# A helical minibinder against protein deglycase

The binder covers a patch of protein deglycase that is made mostly of loops. One stretch presents an aspartate, an alanine, a glycine, an arginine and an asparagine. Beside it, a helix carrying a glutamate and a methionine runs out into a loop with a phenylalanine and a valine, and a strand supplies another aspartate. The target comes from a bilaterian animal, and the sequence used may be a single domain of it.

Target sequence: SMSPTALVIIADGSEEIEAVVVIDVLRRAGVYVTVAGLTDDVTVTCSRNVKIQPDVNIATAAKNVPYDVIILPGGLKGANAMSKATSVKDLLTDQDKSCRLIGAICAAPMVLKSHDIGAGRNVTSYPAFKDELSEMFVYNDYDVVVDGHVVTSRGPGTAMKFALKVVRLLCGDDVTNTTASALLFKL

Starting binder, 68 residues: MEKLIRVQGKDYTQEELLDTLRAGLKAAKDKQVRKLYVEANALVSPGNDPKMEEKVNAIADKIKAILQ

In silico complex, binder last:
């Protein structure tokens, strides 16, 4: 069958560990990853000033729906920008309606709340968002939480587990084990 | 054989009940009603509380009372 596709959305203030780990791990697994910038800017300046040139802007990425997974990295400033963006709302709403995978790590589950995605599902996040997310979600403290098509995780320290869980959901156990082994990551 | 859950006189599979609760939560505007829906979702998923059915019905009664 065809390679799975992923959209990773990044913005100024996105968490670069989370973004880059997801991009790298999914590509190693054979997933066709599009990195989309929230704005038209050539360069995204991440939360610790790592500069990333996206593949495309979000408007262009939206023309290539559907994606097998849409992934939102954290970073408070980046997540806040995504929470205010109608382009993100539209992509996530379409993804949710079709039960295609949505991944959100660290602060990014707040983006799901802002756009009314996944109400009632089990989620996790960076711990500071527990009370706010509990208004809409069933909050869990696990490193990675999967509830149907919604996958969430906690922060940079759980980014590898998060990315590999997405690989497992898209590609199955064999690809996941091969990818983790090549990364020298103990599952 | 999938276990049925009886809520307000109607039988649901776990999946059907979760779908219903999630739709209710999405539609709800009242903060207290939203909190009750979150509590109900937590009881049904994972669904291993032996008093889950009793507790979900109690929550359903509370939601009904607020919305009256």
């Amino acid at each position: 069958s065809m390679s799975p596709t992923a959209l990773v959305i990044i913005a100024d203030g996105s968490e670069e560990i989370e973004a880059v780990v997801v991009i790298d791990v999914l590509r190693r697994a054979g997933v066709y990853v599009t990195v989309a910038g929230l704005t038209d800017d050539v360069t995204v300046t991440c939360s610790r000033n790592v500069k990333i040139q996206p593949d495309v802007n979000i408007a262009t990425a939206a023309k290539n729906v559907p994606y097998d997974v849409i992934i939102l990295p954290g970073g408070l400033k980046g997540a806040n920008a995504m929470s205010k963006a109608t382009s993100v709302k539209d992509l996530l709403t379409d993804q949710d309606k079709s039960c295609r995978l949505i991944g959100a790590i660290c602060a990014a589950p707040m983006v799901l709340k802002s756009h009314d995605i996944g109400a009632g599902r089990n989620v996790t996040s960076y711990p500071a968002f527990k009370d706010e997310l509990s208004e809409m979600f069933v909050y869990n403290d696990y490193d990675v939480v999967v509830d149907g098509h919604v996958v969430t995780s906690r922060g940079p320290g759980t980014a590898m587990k998060f990315a590999l869980k997405v690989v497992r959901l898209l590609c199955g156990d064999d690809v996941t084990n091969t990818t983790a082994s090549a990364l020298l990551f103990k599952l | 054989m999938e276990k049925l859950i009886r809520v307000q006189g109607k039988d649901y599979t776990q999946e059907e009940l979760l779908d219903t609760l999630r739709a209710g939560l999405k539609a709800a505007k009242d903060k207290q009603v939203r909190k009750l829906y979150v509590e109900a979702n937590a009881l049904v998923s994972p669904g291993n509380d032996p008093k889950m059915e009793e507790k979900v019905n109690a929550i359903a009664d509370k939601i009904k009372a607020i919305l009256q």

Binder helix 1 meets the target's Asp116 to Arg121 stretch through Arg22, Leu25 and Lys26, with Arg22 also reaching Asp147. Helix 2 sets Val38, Asn41, Ala42 and Ser45 against the target's Gly120, Asn122, Met136 and Val138. Throughout, residues numbered above 100 belong to the target and the rest to the binder.

All structures and effects here are computed predictions of the interface, and none has been confirmed by experiment. Each mutant is made from, and compared with, the best design so far, called the parent.

## The contact faces of helices 1 and 2

V38I leaves the prediction essentially unchanged. Val38, on binder helix 2, lies against the target's Met136 and Val138. Isoleucine keeps both contacts, and its extra carbon brings it to Glu135 as well. The site has room for a slightly larger branched side chain, but the added contact brings no clear benefit, and the starting design remains the parent.

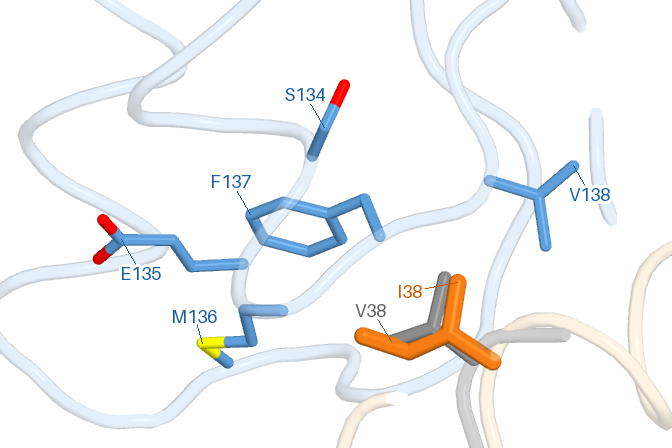
V38I beside target residues Ser134 to Val138, with the old side chain in gray, the new one in orange and the target's residues in blue. These views use one predicted model apiece and draw its polar contacts as dashes; the description keeps to bonds found in a majority of the models.

L25N/R34F/A42F gives a large predicted loss. In the parent, Leu25 rests on target Ala119, Arg34 only grazes Glu135 and Met136, and Ala42 touches Val138. The mutant cannot be placed reliably on the target, so there are no new contacts to read. A polar amide at a nonpolar contact could be responsible, as could either bulky ring.

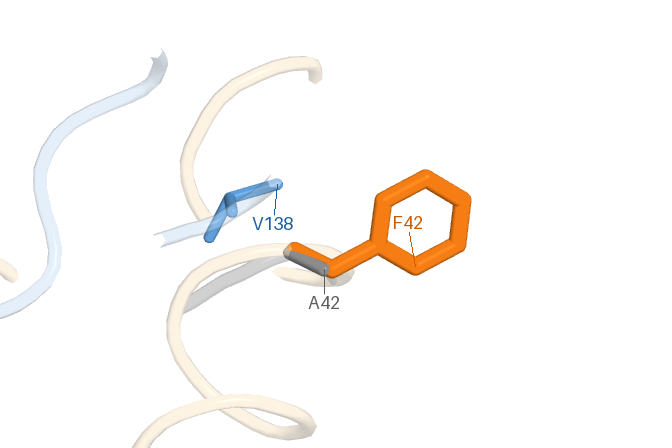
A42F near target Val138, with the mutant laid onto the parent's pose.

R22D/L25W/K26R also brings a large predicted loss, with no dependable bound structure. The parent's Arg22 lies along target Gly120 and Arg121 and forms a salt bridge with Asp147, while Lys26 hydrogen-bonds to the backbone of Asp116. Aspartate at 22 would turn that salt bridge into a repulsion, and tryptophan may be too large for Leu25's place on Ala119. The three edits cannot be judged separately.

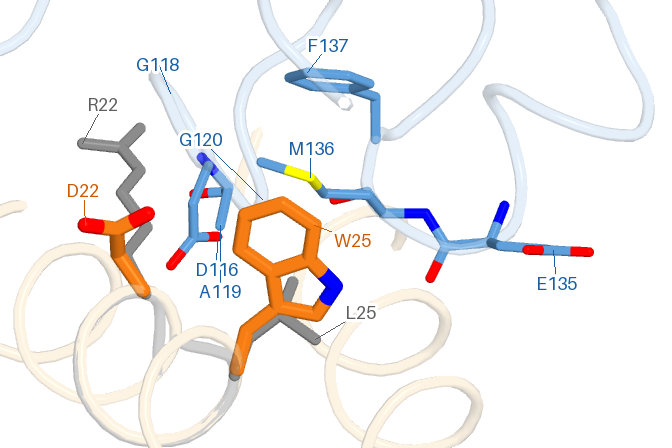
R22D and L25W laid onto the parent's pose, near target residues including Asp116, Ala119, Gly120 and Met136.

With N41L/A42R the result is a predicted gain. Both helix 2 positions keep their partners: Leu41 takes over from asparagine on target Gly120, and Arg42 from alanine on Val138. Glycine leaves the backbone exposed, which leucine may cover better than a polar amide does, and the long aliphatic stem of arginine can lie along a valine. Either edit could account for the gain, and both pass into the new parent.

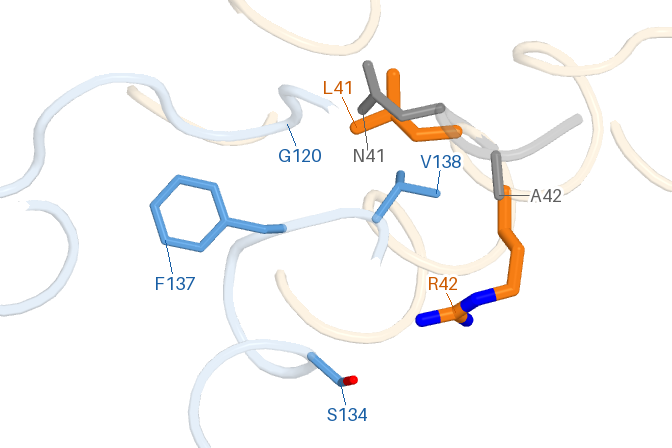
N41L and A42R with target Gly120, Ser134, Phe137 and Val138.

## Helix 3 and the contacts around Gly120

A58E makes no appreciable difference to the prediction. Position 58 is on binder helix 3, where neither alanine nor glutamate stays in contact with the target. The added charge appears to be tolerated, and the parent stands.

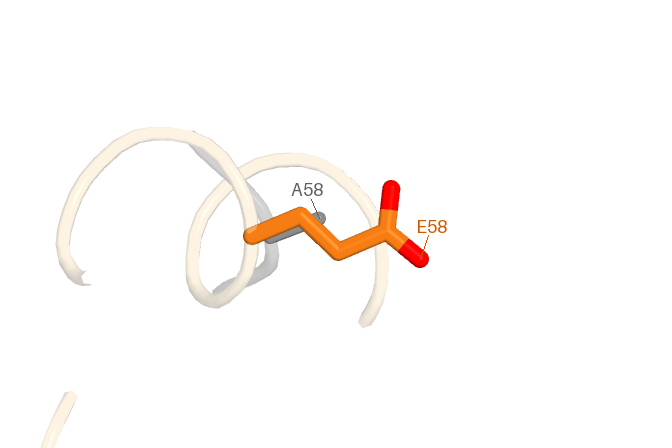
A58E, with no target residue close enough to be drawn.

A large predicted loss follows L41F/S45N. The parent has Leu41 on target Gly120 and, one helical turn along, Ser45 hydrogen-bonded to Asn122. Both replacements are larger, and the mutant has no well-defined position on the target. Crowding where helix 2 approaches the loop is a plausible cause, though it cannot be assigned to one edit.

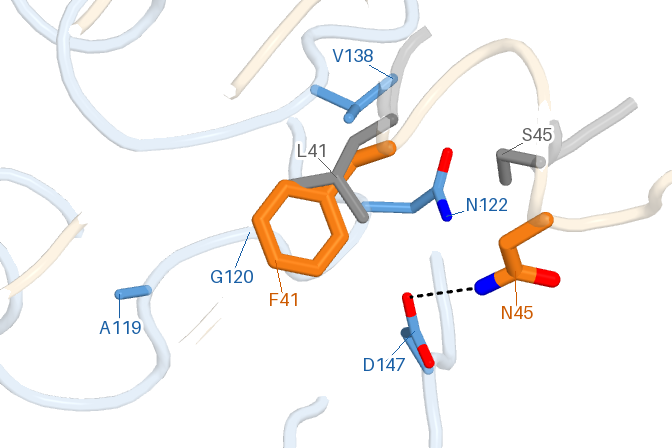
L41F and S45N near target Ala119, Gly120, Asn122, Val138 and Asp147.

G24A/V38I/A58E yields a predicted gain. In this parent Val38 touches only target Met136, and Ile38 extends the contact to Glu135. Positions 24 and 58 have no lasting target contact before or after. Alanine favors a helix more than glycine does, so G24A may steady helix 1. It is never tested alone, however, and the other two edits, each neutral earlier, could matter in this combination. All three are carried forward.

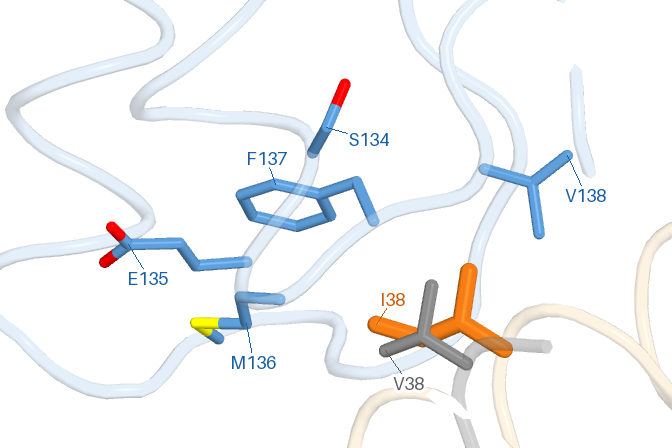
V38I next to target Ser134, Glu135, Met136, Phe137 and Val138.

For R22K/I38A/R42D, the predicted loss is large, and no trustworthy complex emerges. Lysine keeps the charge of Arg22 but lacks the flat guanidinium group it has near target Gly120 and Arg121. Alanine removes most of the side chain that reaches Glu135 and Met136, and aspartate puts a short, charged group where Arg42 meets Val138. Any of these could weaken the modelled interface.

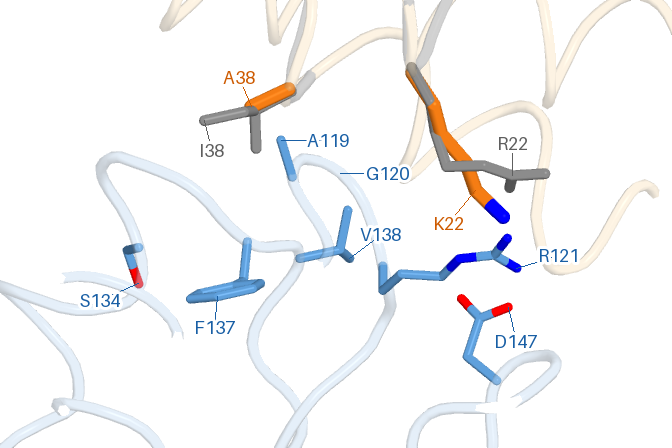
R22K and I38A laid onto the parent's pose, with target residues including Gly120, Arg121, Val138 and Asp147.

A40Q is neutral in the prediction. Although position 40 lies on helix 2 between contact residues, neither alanine nor glutamine engages the target consistently. It presumably points away from the interface, and the edit is not kept.

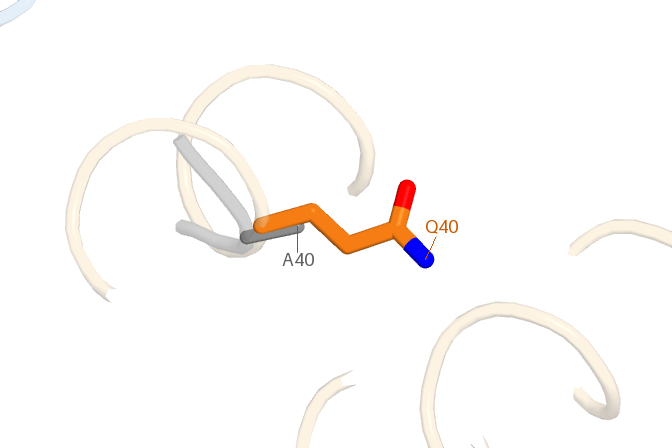
A40Q, which has no target residue near enough to show.

L41S alone produces a large predicted loss. Where leucine sits firmly on target Gly120, serine only brushes Gly120 and Val138. On helix 1, Lys26 loses its hydrogen bond to the Asp116 backbone, while Arg22 picks up the salt bridge to Asp147 that this parent lacks, without rescuing the design. Position 41 seems to need enough side chain to reach the glycine, as both asparagine and leucine do.

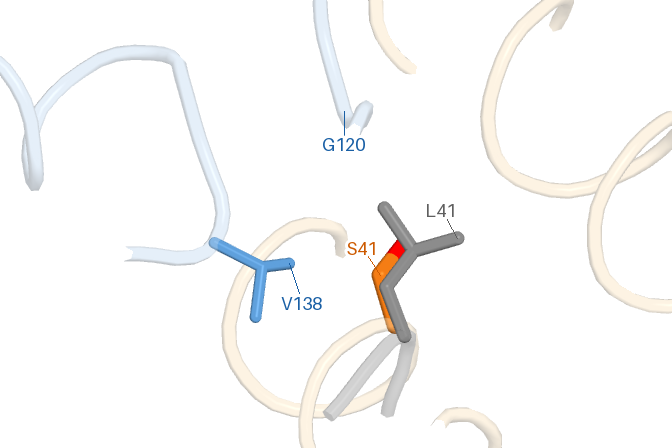
L41S with target Gly120 and Val138.

## Arg22 and the Met136 side of the patch

R22Y/R34H/L41V comes out as a large predicted loss, with the binder's placement unresolved. Tyrosine replaces the flexible, charged Arg22 beside target Gly120 and Arg121, histidine alters the marginal contact with Glu135 and Met136, and valine shortens the side chain over Gly120. The shortening recalls L41S, but the other edits may contribute too.

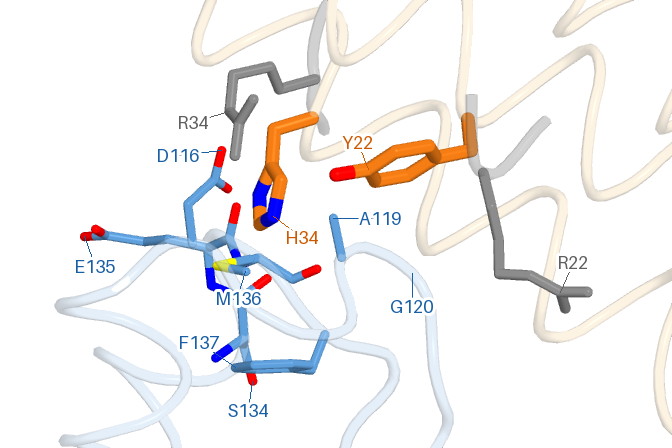
R22Y and R34H laid onto the parent's pose, near target residues including Ala119, Gly120, Glu135 and Met136.

The single edit R22G causes a large predicted loss. Arg22 lies against target Gly120 and Arg121, and without its side chain the model finds no convincing way to dock the binder. This suggests that its contact is worth more than the cost of sitting near the like charge of Arg121. The parent has no Asp147 salt bridge to lose, so the likelier causes are lost packing and glycine's tendency to loosen a helix.

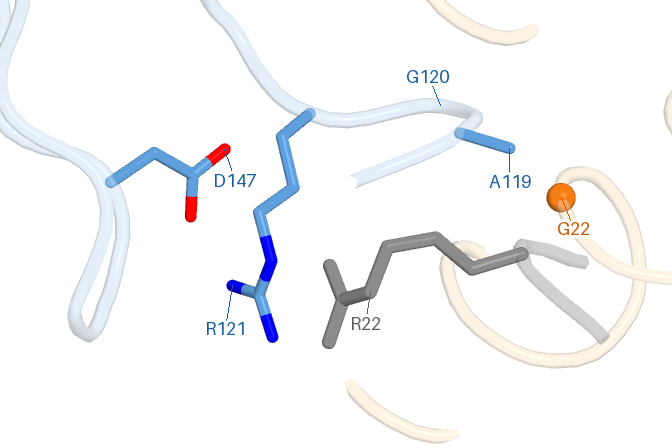
R22G near target Ala119, Gly120, Arg121 and Asp147.

R34Q/I38M registers a predicted loss, milder than the preceding ones. Gln34 gives up arginine's light touch on target Glu135 and Met136. Met38 keeps Met136 but trades Glu135 for Phe137 and Val138, and Arg42 gains a hydrogen bond to the Ser134 backbone. The new contacts do not translate into a better design. Flexible methionine may fit less snugly than isoleucine, or the positive charge near Glu135 may be missed.

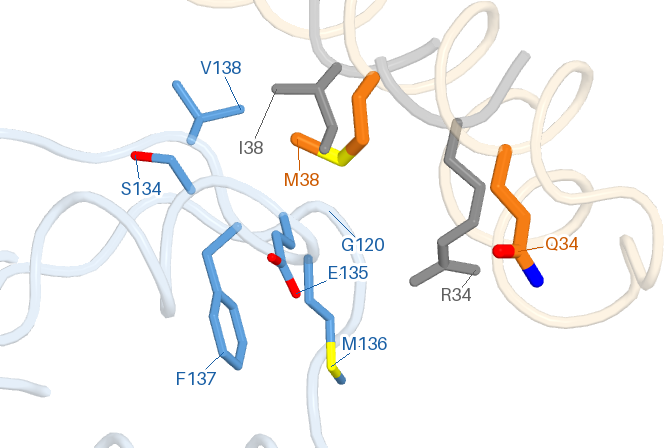
R34Q and I38M with target Gly120 and Ser134 to Val138.

## The Ala119 to Asn122 loop and the helices facing it

L41K/S45P leads to a large predicted loss and no reliable bound arrangement. Lysine brings a charge to Leu41's spot on target Gly120, next to Arg121 in the chain. Proline removes the hydroxyl of Ser45, the residue that bonds to Asn122, and may distort helix 2. Either is a credible cause.

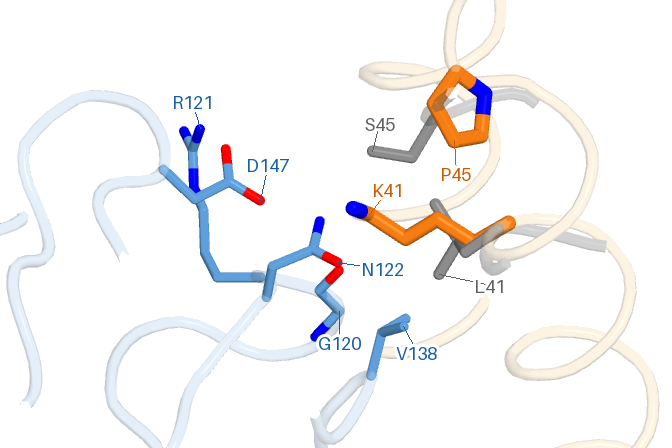
L41K and S45P laid onto the parent's pose, with target Gly120, Arg121, Asn122, Val138 and Asp147.

L25M amounts to a large predicted loss. Methionine keeps leucine's contact with target Ala119 and also reaches Met136. Its neighbor Lys26, however, loses both its backbone hydrogen bond and its salt bridge to Asp116. The longer, unbranched side chain may seat helix 1 differently, which suggests that shape matters at position 25 as well as hydrophobicity.

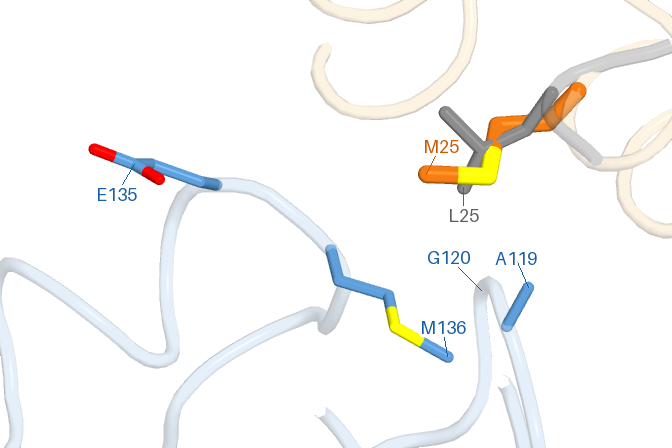
L25M with target Ala119, Gly120, Glu135 and Met136.

The pair R22P/I38G ends in a large predicted loss, leaving the docking uncertain. It removes Arg22 from target Gly120 and Arg121, and Ile38 from Glu135 and Met136. Proline and glycine are also poor helix formers, so both contact helices may suffer in structure as well as in packing.

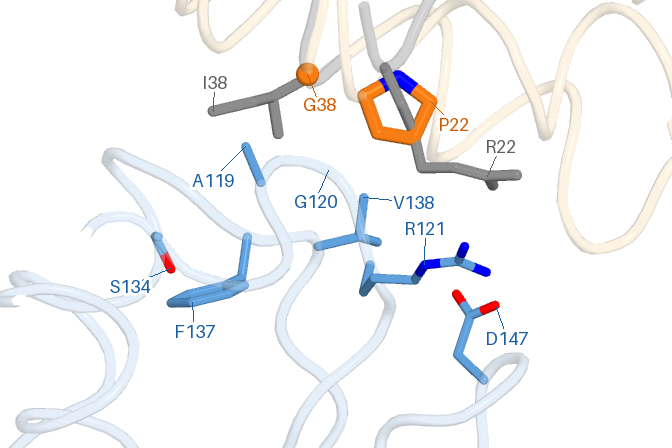
R22P and I38G laid onto the parent's pose, near target residues including Gly120, Arg121, Phe137 and Val138.

P46A delivers a predicted gain. Neither proline nor alanine at this helix 2 position holds a contact with the target, so the contacts do not explain the result. Alanine restores a backbone NH and may let the helix settle better right beside Ser45, the partner of target Asn122. This mutant becomes the parent.

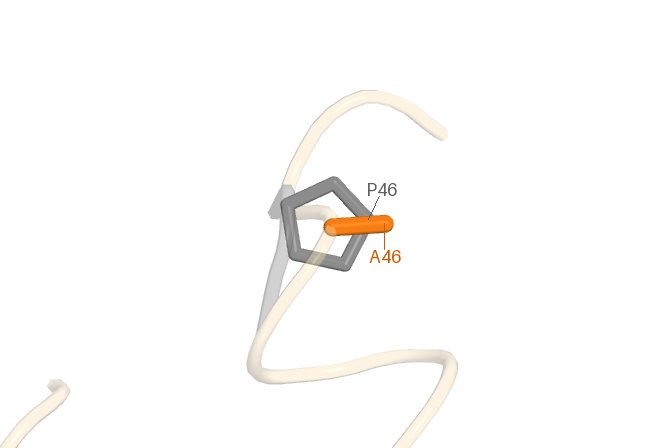
P46A, with no target residue within drawing distance.

L25V/R42I shows a large predicted loss. Val25 touches target Gly120 as well as Ala119, and Ile42 keeps arginine's contact with Val138. Elsewhere, Arg22 gains the salt bridge to Asp147, Lys26 meets Ala119 and Leu41 meets Val138, but Ile38 leaves Glu135 and Ser45 loses its hydrogen bond to Asn122. The pattern suggests that the binder shifts into a poorer fit, though neither edit is isolated. The parent is retained.

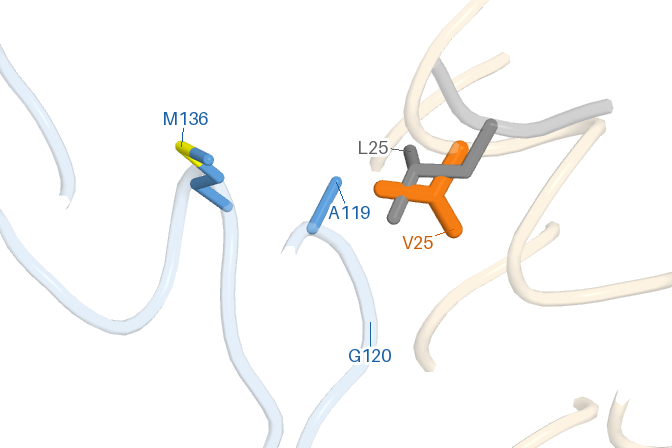
L25V with target Ala119, Gly120 and Met136.

## What the target favors

The best design is the P46A mutant, which carries G24A/V38I/N41L/A42R/P46A/A58E relative to the start. It represents a large predicted gain overall, and its interface is modelled with confidence.

Final binder: MEKLIRVQGKDYTQEELLDTLRAALKAAKDKQVRKLYIEALRLVSAGNDPKMEEKVNEIADKIKAILQ

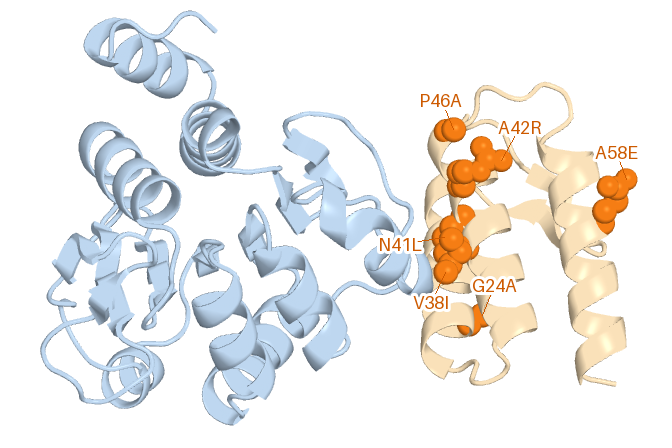
The whole final complex, with the target in pale blue, the binder in pale orange and the side chains that differ from the start as orange spheres.

The predictions favor a binder that closely covers the target's Ala119 and Gly120 with side chains from two helices. On helix 1, that means arginine at 22 along Gly120 and Arg121, leucine at 25 on Ala119, and lysine at 26 bonding to both the backbone and the carboxylate of Asp116. On helix 2, they favor leucine at 41 over Gly120, a branched hydrophobic residue at 38 against Met136, arginine at 42 along Val138, and serine at 45 hydrogen-bonded to Asn122. Single edits support Arg22, Leu25 and Leu41 most directly, while the preferences at 26, 42 and 45 rest on contacts and combined edits.

Away from the target, the predictions favor alanine over proline at 46, and possibly over glycine at 24, and they tolerate polar replacements at 40 and 58. They argue against stripping the side chain at 22, shrinking it to serine at 41 or replacing Leu25, even with methionine. Proline and glycine at contact positions appear only in poorer designs. An extra contact or a salt bridge to Asp147 is not enough by itself, since both turn up in predicted losses, often as the polar bonds to Asp116 or Asn122 give way.